# Walking a minibinder across the surface of an M15C peptidase domain protein

The target is a Peptidase M15C domain-containing protein from Acidobacteriota.

Target sequence: MSQSLGADAVAPTRVITPPHGLDQIVTTFGNIFDYIREDHTLDPEWQAEALQQVPLPFALPLSWDRSRTVQRISCHKLLAQTCADIFLRIQSAGLQGQTTSFGGCFAFRPQRTGAKLSTHAWGIALDLNPESNAQGTAGNMNPRVVAIFKEVGFAWGGEWQGSKRDPMHFQFCTGY

Starting binder, 64 residues: RKFRDEERKKLLKELRKRLKKRFKDDDDDFDKYYKIFKDELLNADDDDFLERMAQFHNYFYYSQ

Computed backbone of the complex, before any changes:
């Protein structure tokens, strides 16, 4: 092991504050609405300009077919280091077994009702373990996993009220 | 991790059936959302396809 003089002087990671509400999400993470074509599809330039691939330190089984895995995720480029740090902290804490499946990060899709886009469309939300953490339930998300996400600025959907409660869901924003 | 075109087409067909059922009384929303889902899945690389499928699956089963 080598340790350079000034290891303590590693430049601070730039910290962004989680935005509150749609206007701040758009200002912080980009105006995805400028990329929606007349036929309602998304211009692929959104992905090229806003998203980044993030390698993961361990494989994640997919929620829709747990015999398949991914070892990278697509997230907003401003959160790339934050997302990498989350999964490194999960691994360092020995909590890989508490991430039983990955429910995705980026997806351009509307919410189930209405015209509102999912926060996944900005690549600022992650779903874990959807099979045991369905919307409207208390779920079983591990509290130490929740703490890791909250420590880096994510809000947890398990704290939302009533039918909106969403224990699989973590997002880097509030008020949306 | 190989994901053949035939397998993608099968999964897209399943998604279309689920969308048709969900929007059985609203052909405009069915056409709009199927076009969105198809476009996001058709041209994705294999890893992006796998990840986006998780989100579209959650939309029908566990959705936010």
């Amino acid at each position: 092991m080598s340790q350079s003089l000034g290891a303590d002087a590693v430049a601070p990671t730039r910290v962004i504050t989680p935005p509150h509400g749609l206007d701040q999400i758009v200002t912080t993470f980009g105006n995805i609405f400028d990329y929606i074509r007349e036929d309602h599809t998304l211009d692929p330039e959104w992905q090229a300009e806003a998203l980044q691939q993030v390698p993961l330190p361990f494989a994640l089984p997919l929620s829709w077919d747990r015999s398949r895995t991914v070892q990278r995720i697509s997230c907003h480029k401003l959160l790339a280091q934050t997302c990498a740090d989350i999964f490194l902290r999960i691994q360092s804490a020995g909590l890989q077994g508490q991430t039983t499946s990955f429910g995705g990060c980026f997806a351009f899709r509307p919410q189930r009702t209405g015209a509102k886009l999912s926060t996944h469309a900005w690549g600022i939300a992650l779903d874990l373990n959807p099979e045991s953490n369905a919307q409207g339930t208390a779920g079983n998300m591990n509290p130490r996993v929740v703490a890791i996400f909250k420590e880096v600025g994510f809000a947890w959907g398990g704290e939302w009220q009533g039918s909106k409660r969403d224990p699989m869901h973590f997002q880097f924003c509030t008020g949306y | 991790r190989k994901f053949r075109d035939e397998e993608r087409k099968k999964l897209l067909k399943e998604l279309r059936k689920r969308l048709k059922k969900r929007f059985k009384d609203d052909d405009d929303d069915f056409d709009k959302y199927y076009k969105i889902f198809k476009d996001e899945l058709l041209n994705a690389d294999d890893d992006d396809f796998l990840e986006r499928m998780a989100q579209f699956h959650n939309y029908f089963y566990y959705s936010q």

Nothing here was measured in a laboratory: the structures are computed, and each mutation's effect was called from a structure prediction model's score for the interface.

## p.Phe3Leu + p.Glu40Gln

The first mutant joined p.Phe3Leu, in the binder's N-terminal loop, to p.Glu40Gln, on helix 2. It was a better predicted binder than the starting design and became the running best. Phe3 had rested against the target's Arg68, and Leu3 only grazed it. Glu40 had packed against the target's Phe108; Gln40 kept that contact and added a hydrogen bond to Phe108's backbone. A neutral amide may suit this spot better than a charged acid, but the two mutations were not separated.

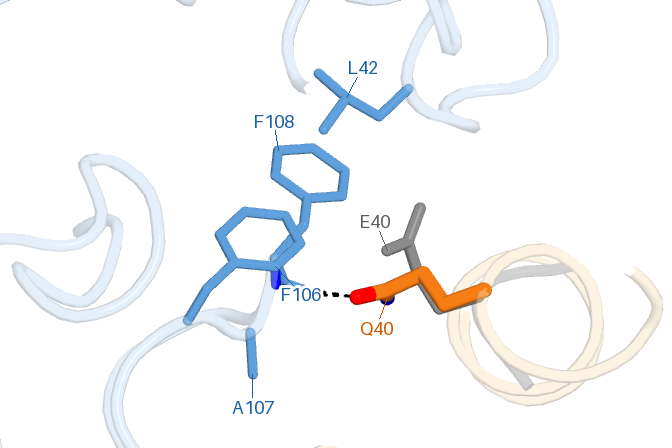
Close-up of p.Glu40Gln near the target's Leu42, Phe106, Ala107 and Phe108, with the old side chain in gray, the new one in orange and the target's residues in blue. Here and below, any dashes link polar atoms that lie close in one sampled model; the text goes by what most predictions agree on, which may be fewer bonds.

## p.Asp47Glu + p.Leu50Asp

Both mutations, p.Asp47Glu and p.Leu50Asp, fall on helix 3. Together they were predicted to impair binding, so the running best stayed in place. Glu47 kept the salt bridge to the target's Arg72. Leu50 had packed against the target's Leu62, Trp64 and Val70; Asp50 lost Val70, though its backbone still hydrogen-bonded to Trp64. The likelier problem is a charged side chain placed among hydrophobic neighbors.

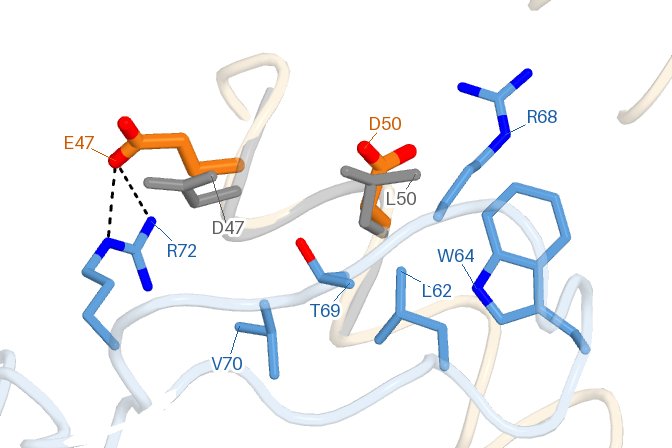
Close-up of p.Leu50Asp and p.Asp47Glu beside the target's Leu62, Trp64, Arg68, Thr69, Val70 and Arg72.

## p.Leu11Phe + p.Phe37Lys + p.Phe60Tyr

This mutant changed one residue on each helix: p.Leu11Phe on helix 1, p.Phe37Lys on helix 2 and p.Phe60Tyr on helix 3. It was much less likely to bind, by the model, and was dropped. Before the change, Leu11 packed on the target's Trp64, Phe37 on its Arg109, and Phe60's backbone hydrogen-bonded to its Arg112. The mutant's placement was too uncertain for its new contacts to be read. Lysine beside Arg109 would bring two positive charges together, which may have contributed.

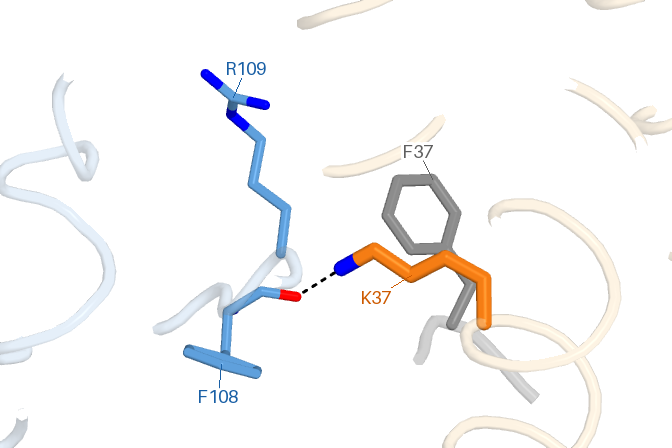
Close-up of p.Phe37Lys near the target's Phe108 and Arg109.

## p.Lys35Glu + p.Asp48Ser + p.Ser63Leu

Here p.Lys35Glu on helix 2 was combined with p.Asp48Ser on helix 3 and p.Ser63Leu in the C-terminal loop. The combination was predicted to destabilize the complex strongly, and the running best did not change. Lys35 had formed a salt bridge with the target's Asp39 and packed on Thr41; Glu35 held neither. Ser48 gained a hydrogen bond to the target's Gln53, and Leu63 packed on Arg112 and Gln135. Those gains did not rescue the mutant, perhaps because Glu35 has the same charge as Asp39.

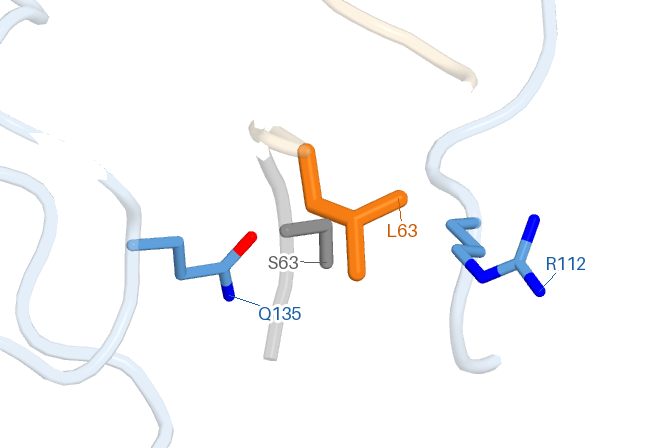
Close-up of p.Ser63Leu near the target's Arg112 and Gln135.

## p.Asp47Glu + p.Gln55Gly

On helix 3, p.Asp47Glu returned, this time with p.Gln55Gly. The model saw practically no change in binding, and the mutant was not carried forward. Gln55 had reached a cluster of target residues, with hydrogen bonds to Arg109, His120 and Asp127. Gly55 gave those up but kept its backbone pairing with Gly103 and gained a backbone hydrogen bond to Arg109. Glu47 again held Arg72. The side chain at 55 may therefore matter less than its many contacts suggest.

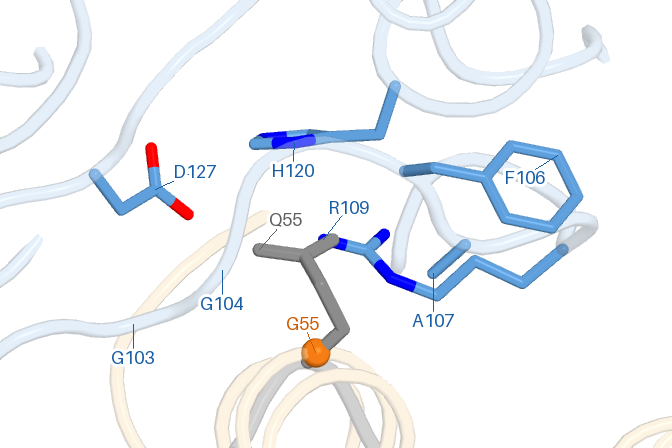
Close-up of p.Gln55Gly among the target's Gly103, Gly104, Phe106, Ala107, Arg109, His120 and Asp127.

## p.Asp48Ala + p.Ala54Glu + p.Ser63Trp

Two helix 3 mutations, p.Asp48Ala and p.Ala54Glu, were joined by p.Ser63Trp in the C-terminal loop. This was a far poorer predicted binder, and it was set aside. Ala54 had touched only the target's Gly103. Glu54 reached much further, packing on Leu62, Trp64 and Phe102 and hydrogen-bonding to Ser63 and Trp64. Meanwhile Gln55 lost its backbone pairing with Gly103. Perhaps the larger, charged side chain gained neighbors only by disturbing a close fit.

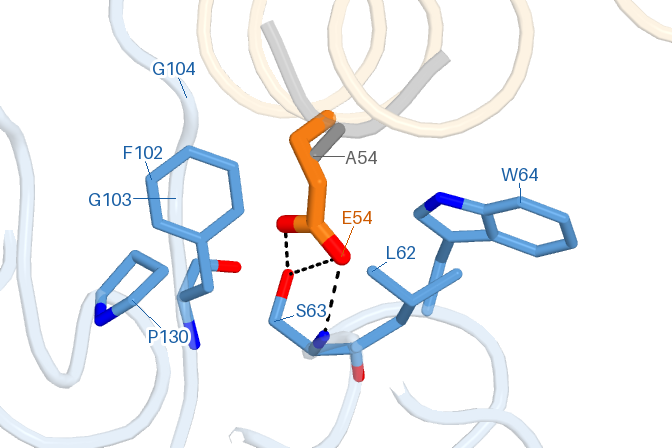
Close-up of p.Ala54Glu near the target's Leu62, Ser63, Trp64, Phe102, Gly103, Gly104 and Pro130.

## p.Asp29Lys + p.Glu51Gln + p.Tyr59Phe

Next came p.Asp29Lys on helix 2, with p.Glu51Gln and p.Tyr59Phe on helix 3. Predicted binding was about level with the running best, which was kept. Residue 29 met no target residue before or after. Glu51 had hydrogen-bonded to the backbone of the target's Ser74, Cys105 and Phe106; Gln51 bonded to the backbone of Arg72 instead. Phe59 stayed packed around Arg109, Pro110 and Arg112, so the aromatic ring probably does most of the work there.

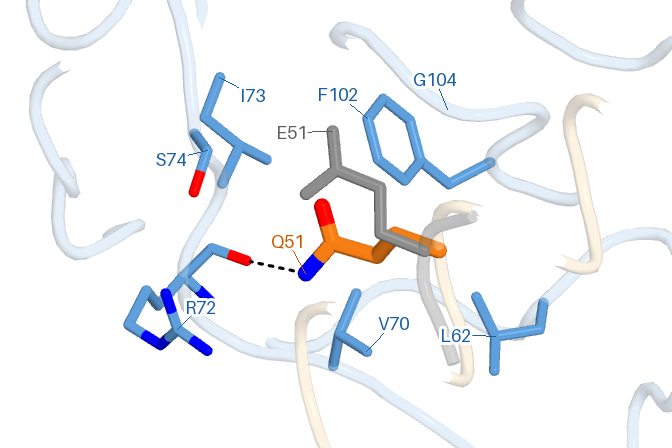
Close-up of p.Glu51Gln near the target's Leu62, Val70, Arg72, Ile73, Ser74, Phe102 and Gly104.

## p.Lys35Ser + p.Tyr59Glu + p.Phe60Gln

This mutant paired p.Lys35Ser on helix 2 with p.Tyr59Glu and p.Phe60Gln on helix 3. By the model it was much less likely to bind, and the running best stood. Ser35 lost the salt bridge to the target's Asp39. Glu59 merely brushed Arg109 and Arg112, where Tyr59 had packed firmly, and residue 60 lost its backbone hydrogen bond to Arg112. Glutamate's charge ought to suit two arginines, so the loss of aromatic bulk is a reasonable suspect.

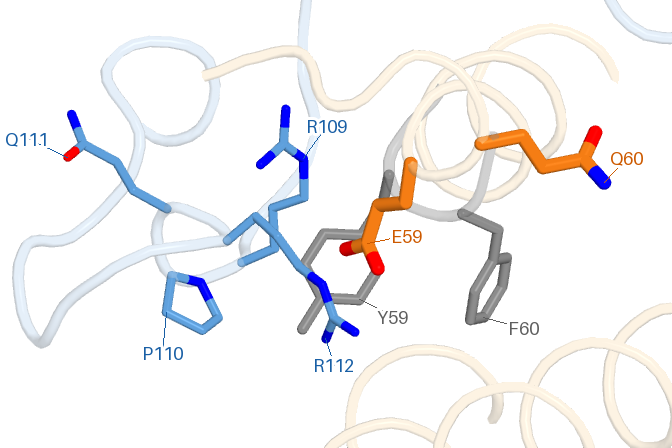
Close-up of p.Tyr59Glu and p.Phe60Gln near the target's Arg109, Pro110, Gln111 and Arg112.

## p.Asn43Arg + p.Tyr59Phe

With p.Asn43Arg on helix 2 and p.Tyr59Phe on helix 3, the prediction hardly moved, and the mutant was not adopted. Asn43 had made no lasting contact. Arg43 packed on the target's Pro44 but sat close to Arg37, another positive charge, which may have offset the gain. Phe59 covered the same arginine-lined patch as Tyr59.

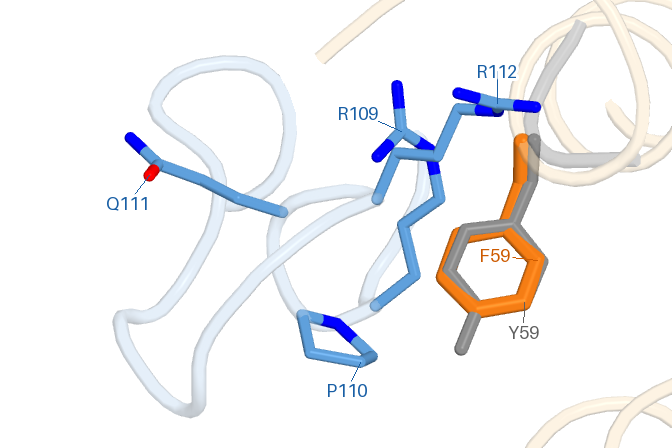
Close-up of p.Tyr59Phe near the target's Arg109, Pro110, Gln111 and Arg112.

## p.Leu3Gln + p.Leu50Asn + p.Ala54Ser

The mutations were p.Leu3Gln in the N-terminal loop and p.Leu50Asn and p.Ala54Ser on helix 3. They were predicted to impair binding, leaving the running best as it was. Asn50 gained a hydrogen bond to the target's Arg68 but no longer packed on Trp64 or Val70. Ser54 still touched Gly103 and hydrogen-bonded to the backbone of Phe102. As with Asp50 earlier, a polar side chain probably fits poorly in this hydrophobic pocket.

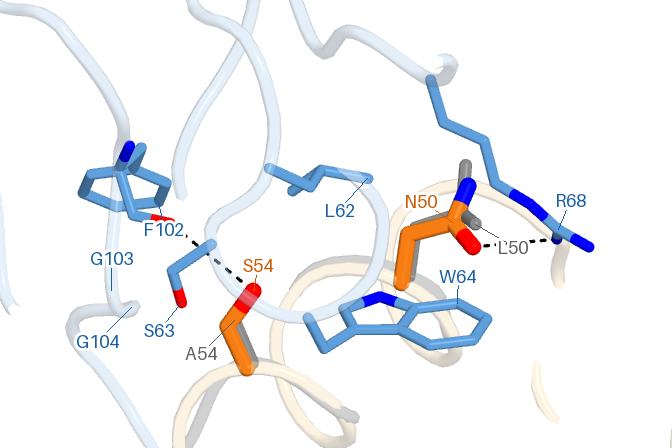
Close-up of p.Leu50Asn and p.Ala54Ser near the target's Leu62, Ser63, Trp64, Arg68, Phe102, Gly103 and Gly104.

## p.Asn43Arg + p.Arg52Leu + p.Gln55Gly

Two mutations seen before, p.Asn43Arg on helix 2 and p.Gln55Gly on helix 3, were combined with p.Arg52Leu, also on helix 3. The set was predicted to stabilize the complex, and all three were carried forward in a new running best. Arg43 now hydrogen-bonded to the target's Gln47 and to Leu42's backbone. Leu52 packed on Phe106 and Ala107, where Arg52 had met only Phe106. Gly55 again kept its backbone pairing with Gly103. A hydrophobic side chain plausibly suits Phe106, but no mutant isolated Leu52's share.

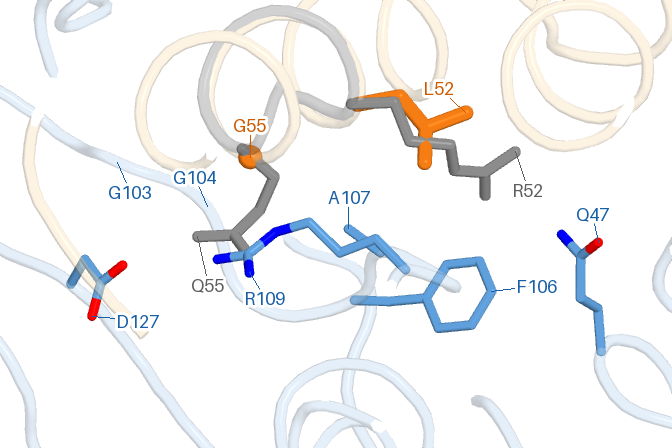
Close-up of p.Gln55Gly and p.Arg52Leu near the target's Gln47, Gly103, Gly104, Phe106, Ala107, Arg109 and Asp127.

## p.Leu11Ala + p.Tyr59Phe

For p.Leu11Ala on helix 1 with p.Tyr59Phe on helix 3, predicted binding was essentially unchanged, and the running best remained. Ala11, though smaller, still packed on the target's Trp64. Phe59 kept every packing partner of Tyr59, again suggesting that the hydroxyl group is dispensable.

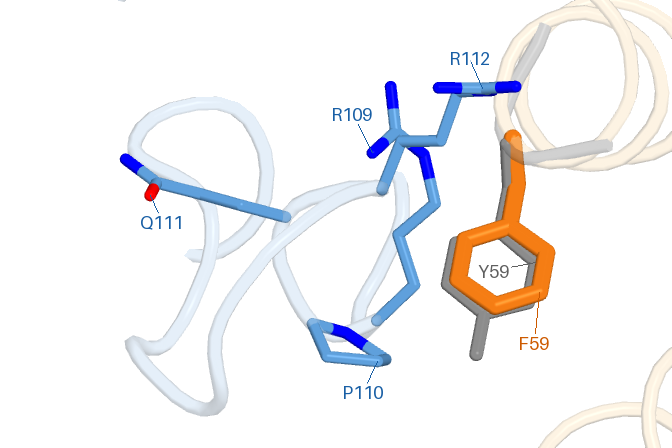
Close-up of p.Tyr59Phe near the target's Arg109, Pro110, Gln111 and Arg112.

## p.Lys32Asn + p.Phe37Trp + p.Glu51Tyr

This mutant held p.Lys32Asn and p.Phe37Trp on helix 2 and p.Glu51Tyr on helix 3. It was predicted to destabilize the complex by a wide margin and went no further. Asn32 lost Lys32's contact with the target's His40, while Trp37 still packed on Arg109. Tyr51 kept a hydrogen bond to Ser74's backbone but lost those to Cys105 and Phe106. Since Gln51 had been tolerated, tyrosine's bulk may be a larger problem than the missing charge.

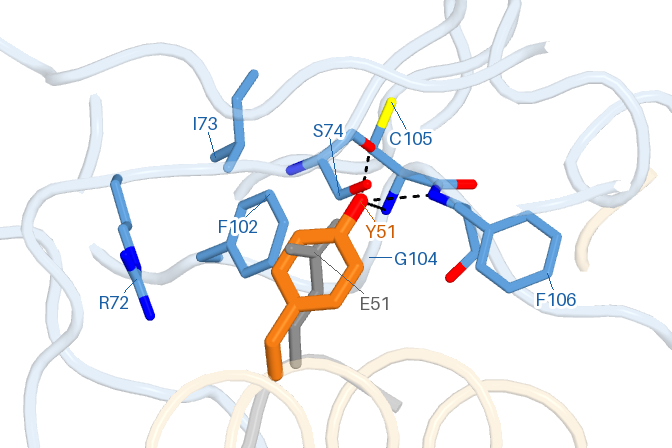
Close-up of p.Glu51Tyr near the target's Arg72, Ile73, Ser74, Phe102, Gly104, Cys105 and Phe106.

## p.Gln40Tyr + p.Asp47Glu + p.Ala54Val

Here p.Gln40Tyr on helix 2 met p.Asp47Glu and p.Ala54Val on helix 3. The result was a much poorer predicted binder, so the running best held. Tyr40 packed on the target's Leu42, Gln47, Phe106 and Phe108 but lost Gln40's hydrogen bond to Phe108's backbone. Val54 spread from Gly103 onto Leu62 and Phe102. More contact did not mean a better prediction; extra bulk at 54 may crowd the interface.

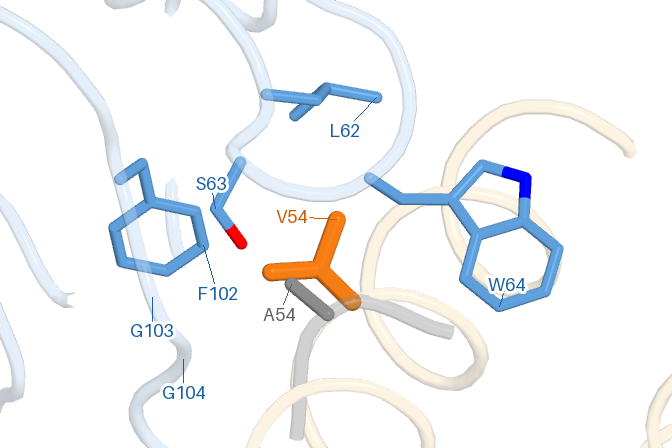
Close-up of p.Ala54Val near the target's Leu62, Ser63, Trp64, Phe102, Gly103 and Gly104.

## p.Leu11Ile + p.Ala54Ile

Combining p.Leu11Ile on helix 1 with p.Ala54Ile on helix 3 was predicted to impair binding, and neither mutation was kept. Ile11 still packed on the target's Trp64. Ile54, like Val54, added Leu62 and Phe102 to its contacts, while neighboring Leu50 lost Val70 and its backbone hydrogen bond to Trp64. The larger side chain at 54 may have pushed helix 3 slightly out of place.

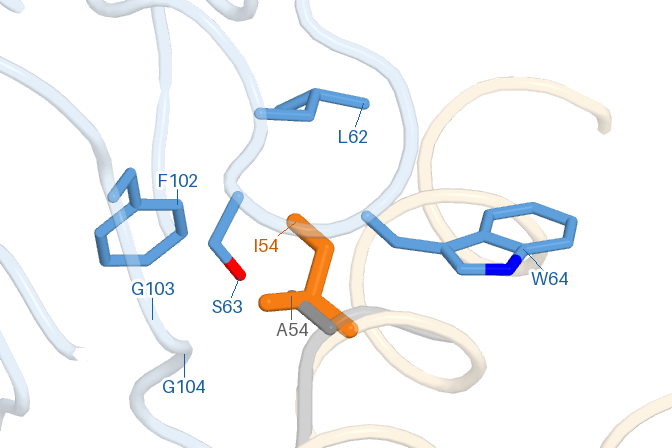
Close-up of p.Ala54Ile near the target's Leu62, Ser63, Trp64, Phe102, Gly103 and Gly104.

## p.Arg1Met + p.Asn58Thr

The mutant with p.Arg1Met in the N-terminal loop and p.Asn58Thr on helix 3 was about as likely to bind as the running best, by the model, and did not replace it. Met1 packed on the target's Arg68, which Arg1 had not touched. Thr58 gave up hydrogen bonds to Asp127 and Gly103's backbone, but gained one to Arg109 and packed on Gly103, Pro130 and Met168. These exchanges may simply have balanced.

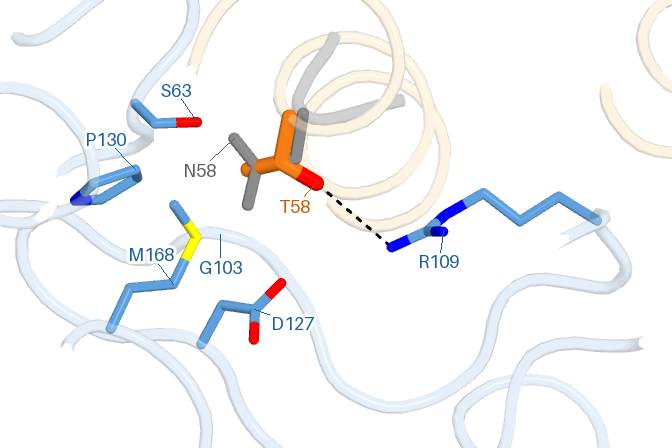
Close-up of p.Asn58Thr near the target's Ser63, Gly103, Arg109, Asp127, Pro130 and Met168.

## p.Lys35Tyr + p.Gly55Pro

Helix 2 carried p.Lys35Tyr and helix 3 carried p.Gly55Pro. This pair was a poorer predicted binder, and the running best was retained. Tyr35 packed on the target's Asp39 and Thr41, just as Lys35 had. Pro55 gained packing on Gly104 and Ala107 but lost the backbone pairing with Gly103 that Gly55 had kept. That loss may explain part of the decline, though Lys35Tyr cannot be excluded.

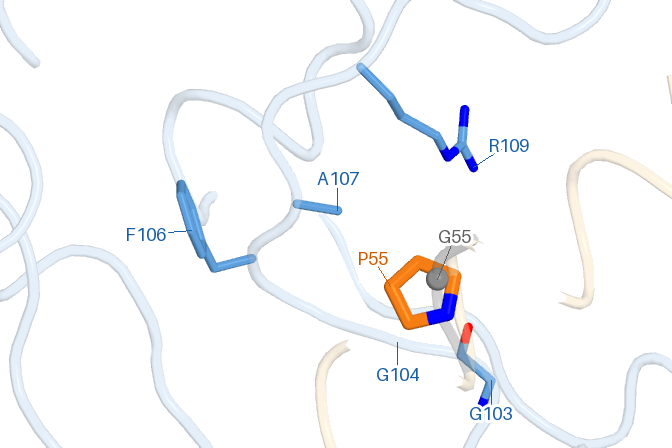
Close-up of p.Gly55Pro near the target's Gly103, Gly104, Phe106, Ala107 and Arg109.

## The best design

The overall best was the mutant that introduced Arg43, Leu52 and Gly55, on top of the earlier Leu3 and Gln40. It was a far better predicted binder than the starting design.

Final binder sequence: RKLRDEERKKLLKELRKRLKKRFKDDDDDFDKYYKIFKDQLLRADDDDFLELMAGFHNYFYYSQ

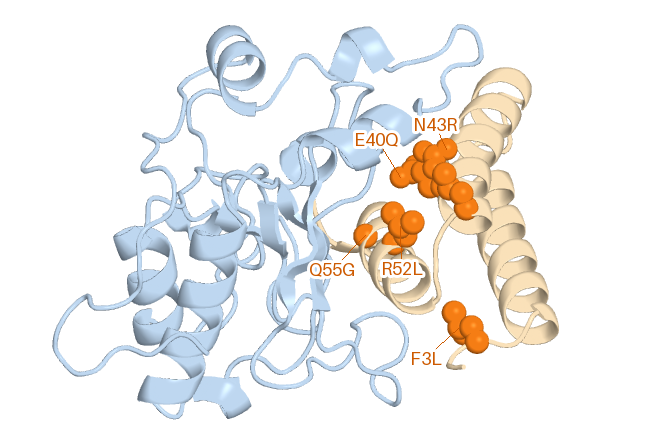
The whole final complex, with the target in pale blue, the binder in pale orange and the side chains that differ from the start as orange spheres.

## What this target wants from a binder

The predictions favor a helix 3 that lies close to the target. At position 50, they favor a hydrophobic side chain such as leucine against Leu62, Trp64 and Val70; both polar replacements came with poorer predictions. Position 54, beside Gly103, seems to want alanine: serine, valine, isoleucine and glutamate all appeared in weaker mutants, though never alone. Position 55 tolerates glycine, while proline is doubtful.

Position 59 needs an aromatic ring against Arg109 and Arg112. Phenylalanine served as well as tyrosine three times, whereas glutamate came in a much weaker combination. At 51, glutamate or glutamine is favored over bulky tyrosine. Acids at 45, 47 and 48 suit the target's Arg72, and either aspartate or glutamate seems to serve at 47.

On helix 2, lysine at 35 is the safest choice near Asp39, since every replacement arrived in a poorer mutant. Glutamine at 40 and leucine at 52 belong to the best design, but their separate contributions are unknown. Above all, new contacts alone are a poor guide: several mutants gained them and were still predicted to bind less well.